# Shaping a nanobody against a Dyadobacter DUF5615 protein

The target is a DUF5615 domain-containing protein from Dyadobacter: MKSYRFLIDVNLPKNFGFFNSNDFEFVIDINGKWPDKDIWEYARQNQLVIVTKDSDFYHRSLLNQDDVKVIYLKLGNLLLRDLHIYFIKNWDAIISHLDDSKMIIAYQTSIETIVL

The starting nanobody, numbered sequentially along its chain, is: DVQLVESGGGLVQPGGSLRLSCAASGFTSSIKIEGWFRQAPGKEREFIGAIDVGSGITYYEVSEKGRFTISRDNSKNTLYLQMNSLRPEDTAVYYCAAIDRNSSGGRFAYWGQGTLVTVSS

A model of the two together, with the target as the first chain:
């Protein structure tokens, strides 16, 4: 499996030891008011996988021919602790699909991929 | 590198209690998340819970909350699992695992060899 780095969208928690590594950058640390197009372009230029709960990135992935990968989280209304448990349990399974997918759609109990 | 060694497993009667330990050695200052997993014969490995080493916040799989307690002595680099009201269904090999600063994508990169817990009358 290739090594990946991730760009975490503003609506996801930052203060979680899981994310405390060189593999994670946070939109809030760069420009928390970036429009989605600038987040996309930054990810493209820096070869980052976008991690988001925002459907705009889902639509951008479908419409763009760019080589930007997206992890789209459709987890519903989880409490913060439940979201952290979700990442601890499921991250390996989610990222195992990155080599073969342009987008991964992550649900609480399943994973859907879009291949290119 | 980090090395993890579990201890404290053994035979216990239903309703009993047991405390498992996981001693960490090596580059232990890099550890960010430590957790407990278990695997019963013929079943998939399952998550029990974890602790964020920096904040001390604990996370539990909902089904295990209330009987099992995770704690960590940071001065000894030792993770604990206190198991109460044990049932035969708790019979499994128990593993500790860690995510450190250098773990790729937040994966549990370090695993102990496991300690067997048997709950039987």

All structures and binding outcomes here are computational predictions, and none has been measured.

## Position 59 and the target helix

Round 1 tries Tyr59Phe in the binder's CDR2, which makes for a worse predicted binder. Tyr59 lies against Arg81, His84, Ile85 and Ile88 on a target helix and forms a hydrogen bond with His84. Phenylalanine keeps the ring and drops only the hydroxyl, yet the variant cannot be placed reliably on the target. This suggests that a ring alone is not enough here, and the starting design remains the current lead.

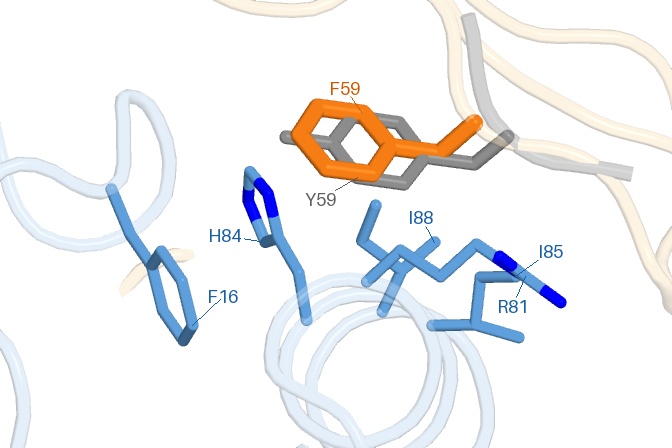
Tyr59Phe, with the old side chain in gray, the new one in orange, and target residues Phe16, Arg81, His84, Ile85 and Ile88 in blue. Dashes in these pictures mark polar contacts in a single prediction; the text follows the consensus of the predictions, so the two can differ.

Round 2 pairs Tyr59Asp with Ser103Arg in CDR3, yielding what is modelled as a looser binder. Ser103 only brushes the target's Asp23, so the larger loss probably comes at position 59, where a small charged group replaces a broad ring beside two target isoleucines. No dependable binding arrangement emerges to test that reading.

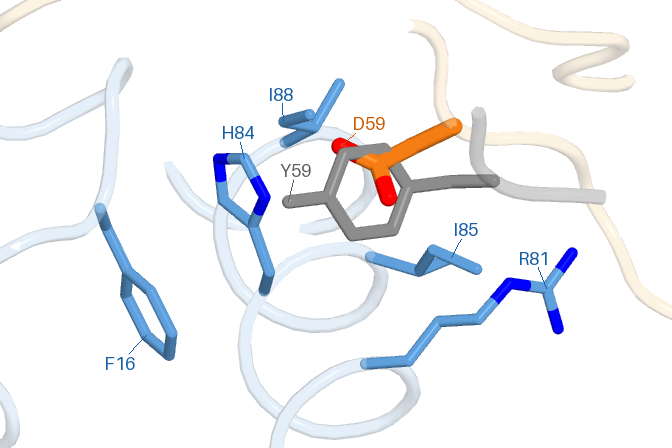
Tyr59Asp beside the target's Phe16, Arg81, His84, Ile85 and Ile88.

## Positions 33 and 57 and the far end of CDR3

In round 3, predicted binding after Ile33Gln and Ile57Gln is weaker. Ile33 in CDR1 rests on the target's Gly17, while Ile57 in CDR2 hardly reaches the target's Arg81. Both substitutions exchange a nonpolar side chain for a polar amide, which may be less suited to partial burial. The variant has no clear position on the target, and neither change can be blamed alone.

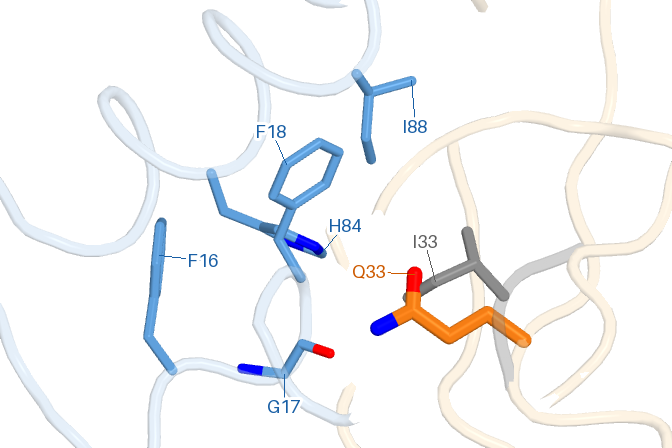
Ile33Gln with target residues Phe16, Gly17, Phe18, His84 and Ile88.

Round 4 introduces Ser104Phe and Phe108Tyr in CDR3, and expected affinity decreases. Ser104 sits at the edge of contact with the target's Asp23, and Phe108 leans on the target's Ile88. A bulky ring beside an acid could be unfavorable, as could a new hydroxyl near a nonpolar contact, but the modelled complex is too uncertain to distinguish the two.

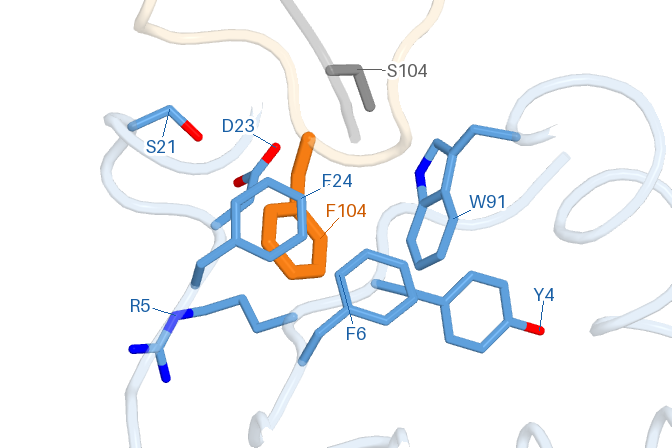
Ser104Phe, laid onto the earlier design's pose, among target residues including Ser21, Asp23, Phe24 and Trp91.

In round 5, Phe108Trp makes for a better predicted binder. Tryptophan keeps the contact with the target's Ile88 and adds a hydrogen bond to that residue's backbone. The indole offers both a broad nonpolar face and an NH donor, which plausibly explains the gain. Elsewhere, the binder's Lys32 now touches the target's Phe18 and bonds to its backbone, while Tyr59 loses its hydrogen bond to the target's His84. This variant becomes the current lead.

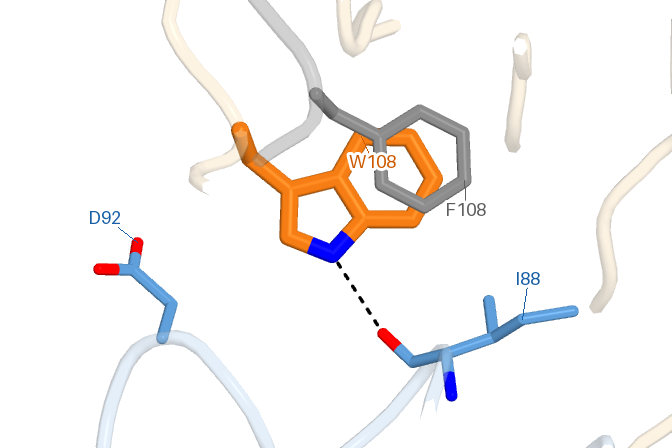
Phe108Trp next to the target's Ile88 and Asp92.

Round 6 applies Ile57Trp and Arg107Ile to that lead, yielding a far looser binder in the prediction. Ile57 merely grazes the target's Arg81, but Arg107 in CDR3 lies against the target's Met1, Asp92 and Ile95 and forms a salt bridge with Asp92. Isoleucine has neither the reach nor the charge to do the same. That is the likelier cause, although the variant finds no convincing fit and the bulky Trp57 may contribute.

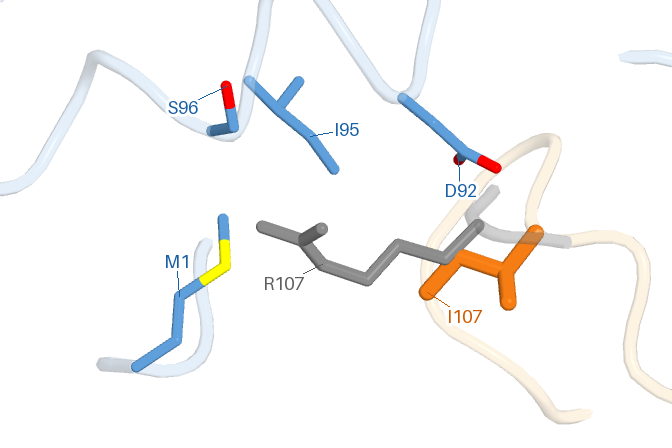
Arg107Ile with target residues Met1, Asp92, Ile95 and Ser96.

## Position 32 and the polar contacts

In round 7, computed binding after Lys32Leu is stronger. This CDR1 position gives up lysine's contacts with the target's Phe18 and settles against Gly17, Asn20 and Ser21 in the same target loop. The binder's Ile33 picks up Phe18, while its Asp52 and Tyr59 gain hydrogen bonds to the Gly17 backbone and the target's His84, respectively. A shorter, uncharged side chain may help its neighbors seat against the loop. Leu32 joins Trp108 in the current lead.

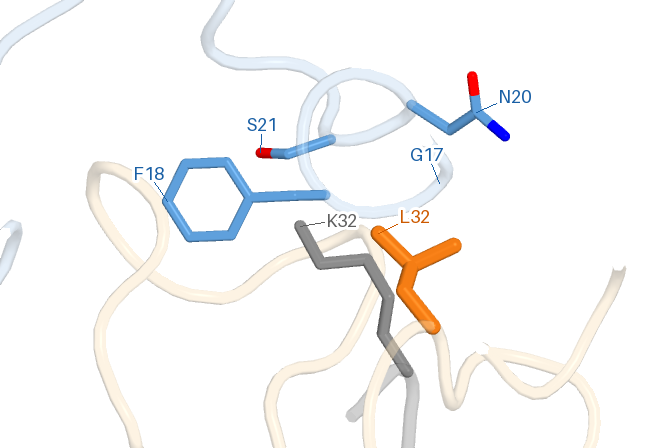
Lys32Leu beside the target's Gly17, Phe18, Asn20 and Ser21.

Round 8 makes Thr58Asp in CDR2, and predicted affinity roughly holds. Thr58 bonds to the target's Arg81 through its own backbone, and aspartate preserves that bond while adding a salt bridge to the same arginine. The attraction may be offset by the cost of taking water away from two charged groups. The current lead keeps threonine.

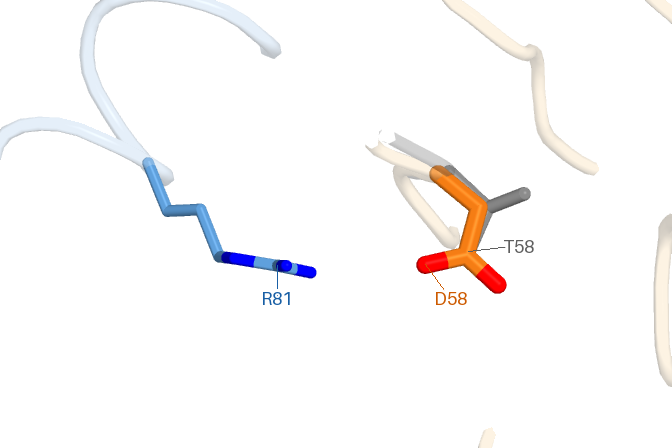
Thr58Asp and the target's Arg81.

In round 9, Gly105Asn in CDR3 makes for an essentially unchanged binder by prediction. Glycine's backbone hydrogen bonds to the target's Asp23 and Trp91 give way to an asparagine contact with its Met1. The binder's Ile33 and Arg107 gain contacts with the target's Ile88 and Phe18, respectively, while several contacts with its Ser21 and Asn22 disappear. The gains and losses appear to cancel, and Gly105 stays.

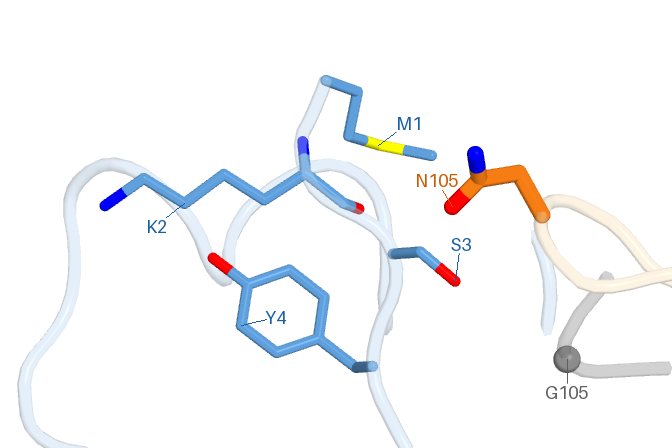
Gly105Asn, with the old binder laid onto the new pose, near the target's Met1, Lys2, Ser3 and Tyr4.

Round 10 applies Arg101Tyr, also in CDR3, and yields a binder expected to be looser. Arg101 makes hydrogen bonds along the target loop at Asn20, Ser21 and Asn22. Tyrosine lies against this stretch, keeps the backbone pairing with Asn22 and adds another bond to it, but loses the bonds to Asn20 and Ser21. A flexible arginine may follow this polar loop better than a rigid ring does.

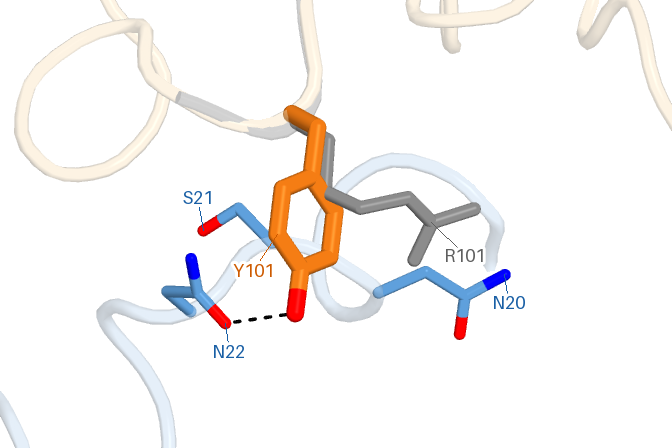
Arg101Tyr along target residues Asn20, Ser21 and Asn22.

## Position 33 and the tip of CDR3

In round 11, modelled binding after Ile33Phe and Ser103Tyr is stronger. Where Ile33 touches only the target's Phe18, phenylalanine spans its Gly17, Phe18 and Ile88, linking loop and helix. Position 103 remains marginal, with tyrosine just skimming the target's Asp23, so Phe33 is the more plausible contributor, though it is not tested alone. The binder's Leu32 trades the target's Ser21 for Phe18, and hydrogen bonds from its Asp52 and Tyr59 are lost. Both substitutions enter the current lead.

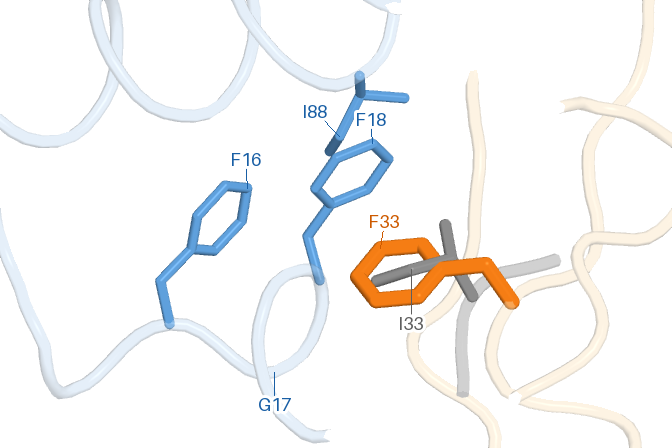
Ile33Phe among the target's Phe16, Gly17, Phe18 and Ile88.

Round 12 combines Phe33Leu with Ser104Pro, and predicted affinity falls sharply. Leucine still reaches the target's Phe18 and Ile88 but lets go of Gly17, and the neighboring binder residue Leu32 loses Phe18. Proline makes only glancing contact with the target's Ser3 and Asp23, much as serine does with Asp23. These modest changes, alongside some gains elsewhere, do not account for so large a drop.

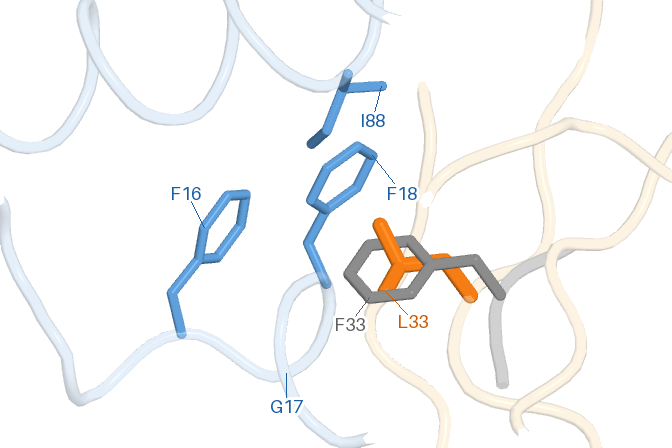
Phe33Leu, from the pairing with Ser104Pro, beside the target's Phe16, Gly17, Phe18 and Ile88.

In round 13, Phe33Leu together with Thr58Ile makes for a worse computed binder. This time leucine touches the same target residues as phenylalanine, and Ile58 keeps the backbone hydrogen bond to the target's Arg81. The binder's Leu32 again loses the target's Phe18, although hydrogen bonds from Asp52 and Tyr59 return. A flat ring may fill the space at position 33 better than leucine, but a cost from Ile58 cannot be excluded.

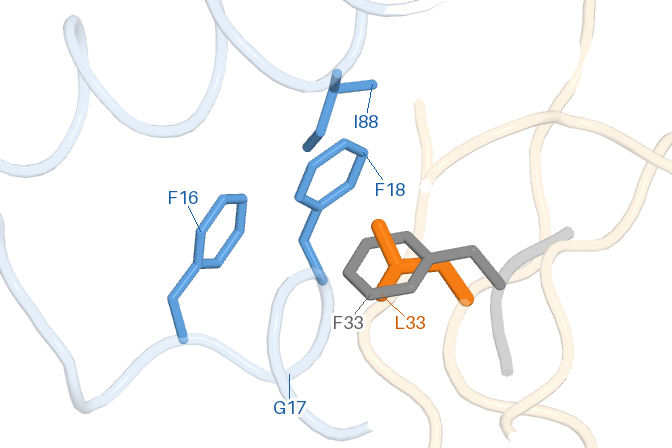
Phe33Leu, from the pairing with Thr58Ile, with target residues Phe16, Gly17, Phe18 and Ile88.

Round 14 applies Ser104Pro alone, yielding a looser predicted binder. Both serine and proline scarcely meet the target's Asp23, and the only contact lost is between the binder's Leu32 and the target's Phe18. Proline restricts the backbone and removes its NH, so it may disturb the shape of CDR3. The drop is smaller than in round 12, suggesting that Phe33Leu adds a cost of its own there. The round 11 design remains the current lead.

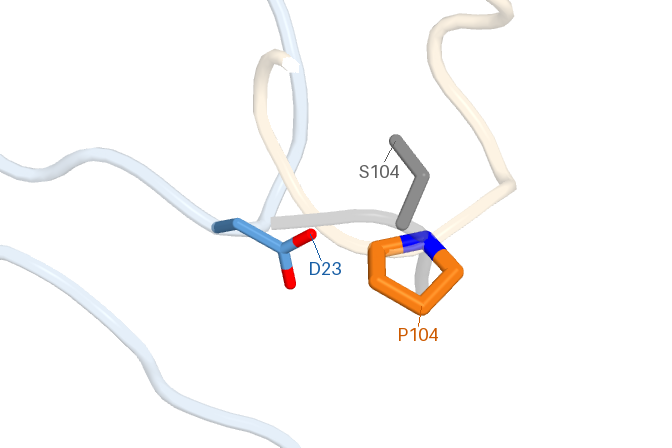
Ser104Pro near the target's Asp23.

## Around the target's Gly17 and Phe18

In round 15, expected binding after Asp52Glu in CDR2 and Ile99Val in CDR3 is stronger. The direct contacts offer little explanation: either acid only grazes the target's Gly17, and valine rests on its Phe18 as isoleucine does. The benefit may come from a subtle reseating. The binder's Ser104 gains a hydrogen bond to the target's Asp23, Arg107 gains one to the Phe18 backbone, and framework residue Glu61 settles against the target's Lys89, while the binder's Leu32, Tyr59 and Gly105 each give up a contact. Both substitutions pass into the current lead, with their separate effects unknown.

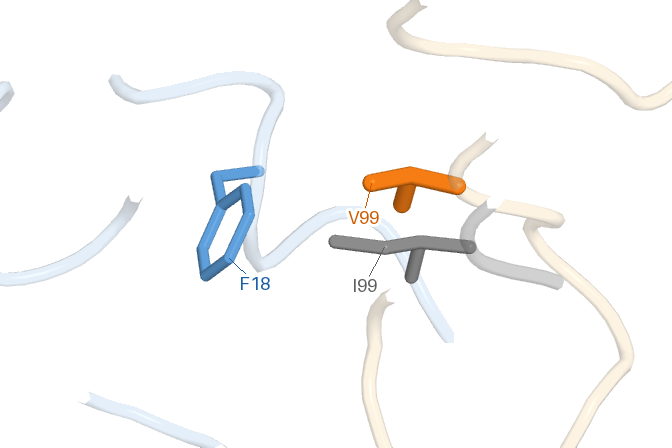
Ile99Val against the target's Phe18.

Round 16 makes Asp100Thr in CDR3, and computed affinity decreases steeply. Neither residue has a lasting contact with the target. The binder's Ser104 loses its hydrogen bond to the target's Asp23 and Tyr59 regains one to the target's His84, which hardly explains the size of the effect. One possibility is that aspartate helps hold CDR3 in shape from within the nanobody.

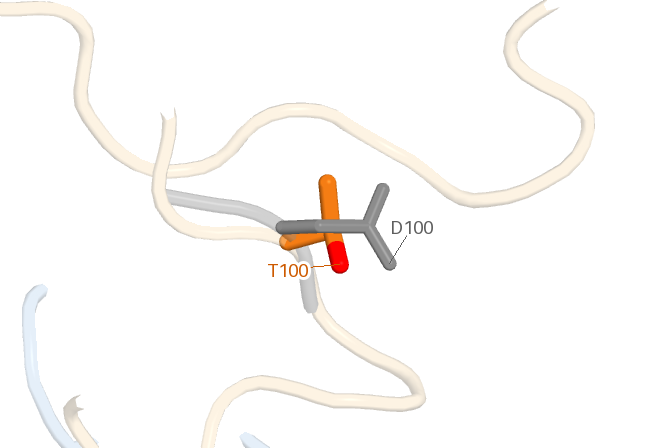
Asp100Thr, with no target residue close enough to be drawn.

In round 17, Leu32His with Ser104Leu makes for a worse predicted binder. Histidine keeps leucine's contact with the target's Asn20, adds Phe18, and bonds to the backbones of Gly17 and Asn20. Leu104, lacking a hydroxyl, bonds to the target's Asp23 through its own backbone. The whole binder also shifts, so that Thr58 and Tyr59 lose the target's Arg81 and Val99 loses its hold on Phe18. The new local bonds seem to come at the expense of the wider fit.

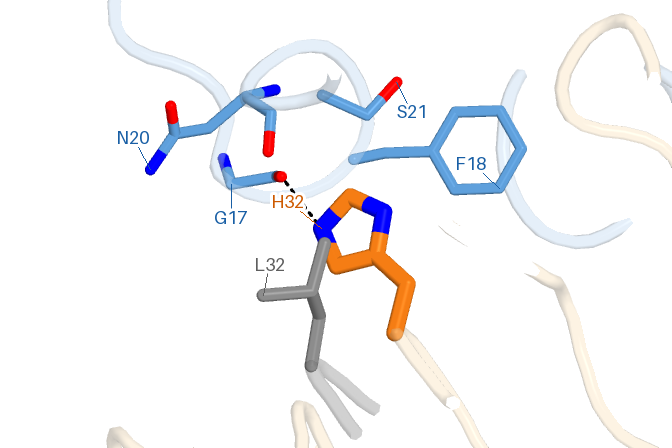
Leu32His beside target residues Gly17, Phe18, Asn20 and Ser21.

Round 18 applies Arg107Trp and yields a binder modelled as far looser. In the current lead, Arg107 lies against the target's aromatic Phe18, Phe24 and Trp91. Tryptophan keeps the Phe18 contact and the hydrogen bonds to Phe18 and the target's Asp92, but exchanges Phe24 and Trp91 for Ile88. The binder's Val99 and Trp108 also lose Phe18, and Ser104 loses its bond to the target's Asp23. A long, positively charged side chain can interact favorably with aromatic rings, and a rigid indole probably cannot thread into the same space. Arg107 stays.

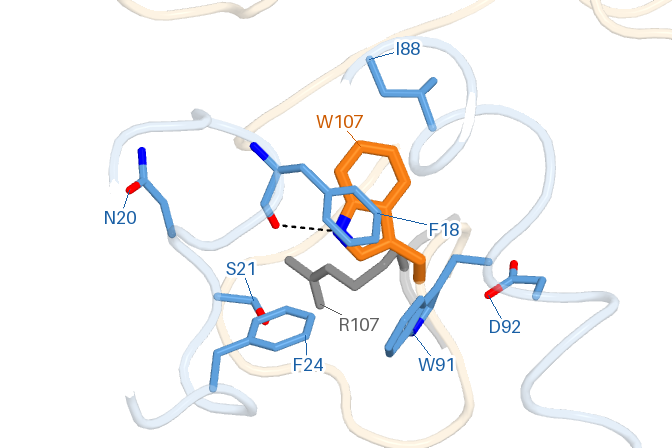
Arg107Trp among target residues including Phe18, Phe24, Ile88, Trp91 and Asp92.

## The whole interface

The best design overall is the lead from round 15, which carries Lys32Leu, Ile33Phe, Asp52Glu, Ile99Val, Ser103Tyr and Phe108Trp. It is predicted to bind far better than the starting nanobody, and its interface is modelled with confidence.

Its sequence is: DVQLVESGGGLVQPGGSLRLSCAASGFTSSILFEGWFRQAPGKEREFIGAIEVGSGITYYEVSEKGRFTISRDNSKNTLYLQMNSLRPEDTAVYYCAAVDRNYSGGRWAYWGQGTLVTVSS

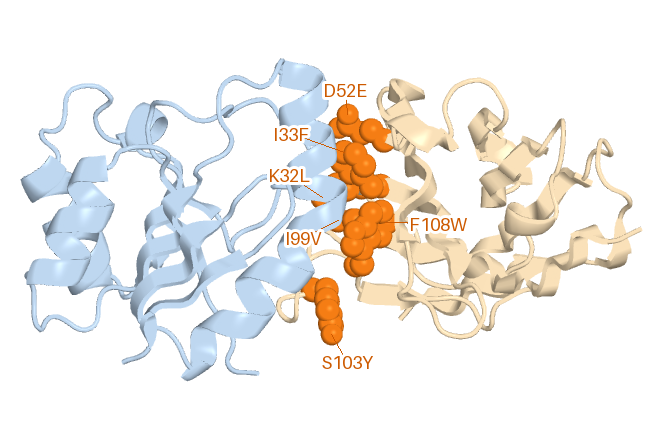
The final complex, with the target in pale blue, the binder in pale orange and the side chains that differ from the start as orange spheres.

The predictions favor a binder that covers the target's Phe18 and Ile88 with large aromatic side chains. The binder's Phe33 and Trp108 each touch both, supported by the smaller nonpolar Val99 on Phe18 and by Leu32 on the target's Asn20. Along the target helix, they favor tyrosine at binder position 59, even though its hydrogen bond to His84 comes and goes. Thr58 holds the target's Arg81 through its backbone, and the untested framework residues Phe47 and Glu61 supply packing and a salt bridge around the target's Lys89.

In CDR3, the predictions favor arginine at 101 and 107, aspartate at 100 despite its lack of steady target contact, and a small polar serine at 104 facing the target's Asp23. They argue against proline at 104, against hydrophobic replacements for Arg107 and, from paired substitutions, against a smaller or polar side chain at 33. An extra salt bridge or hydrogen bond does not by itself raise predicted affinity, so each one is best judged by what happens to the packing around it.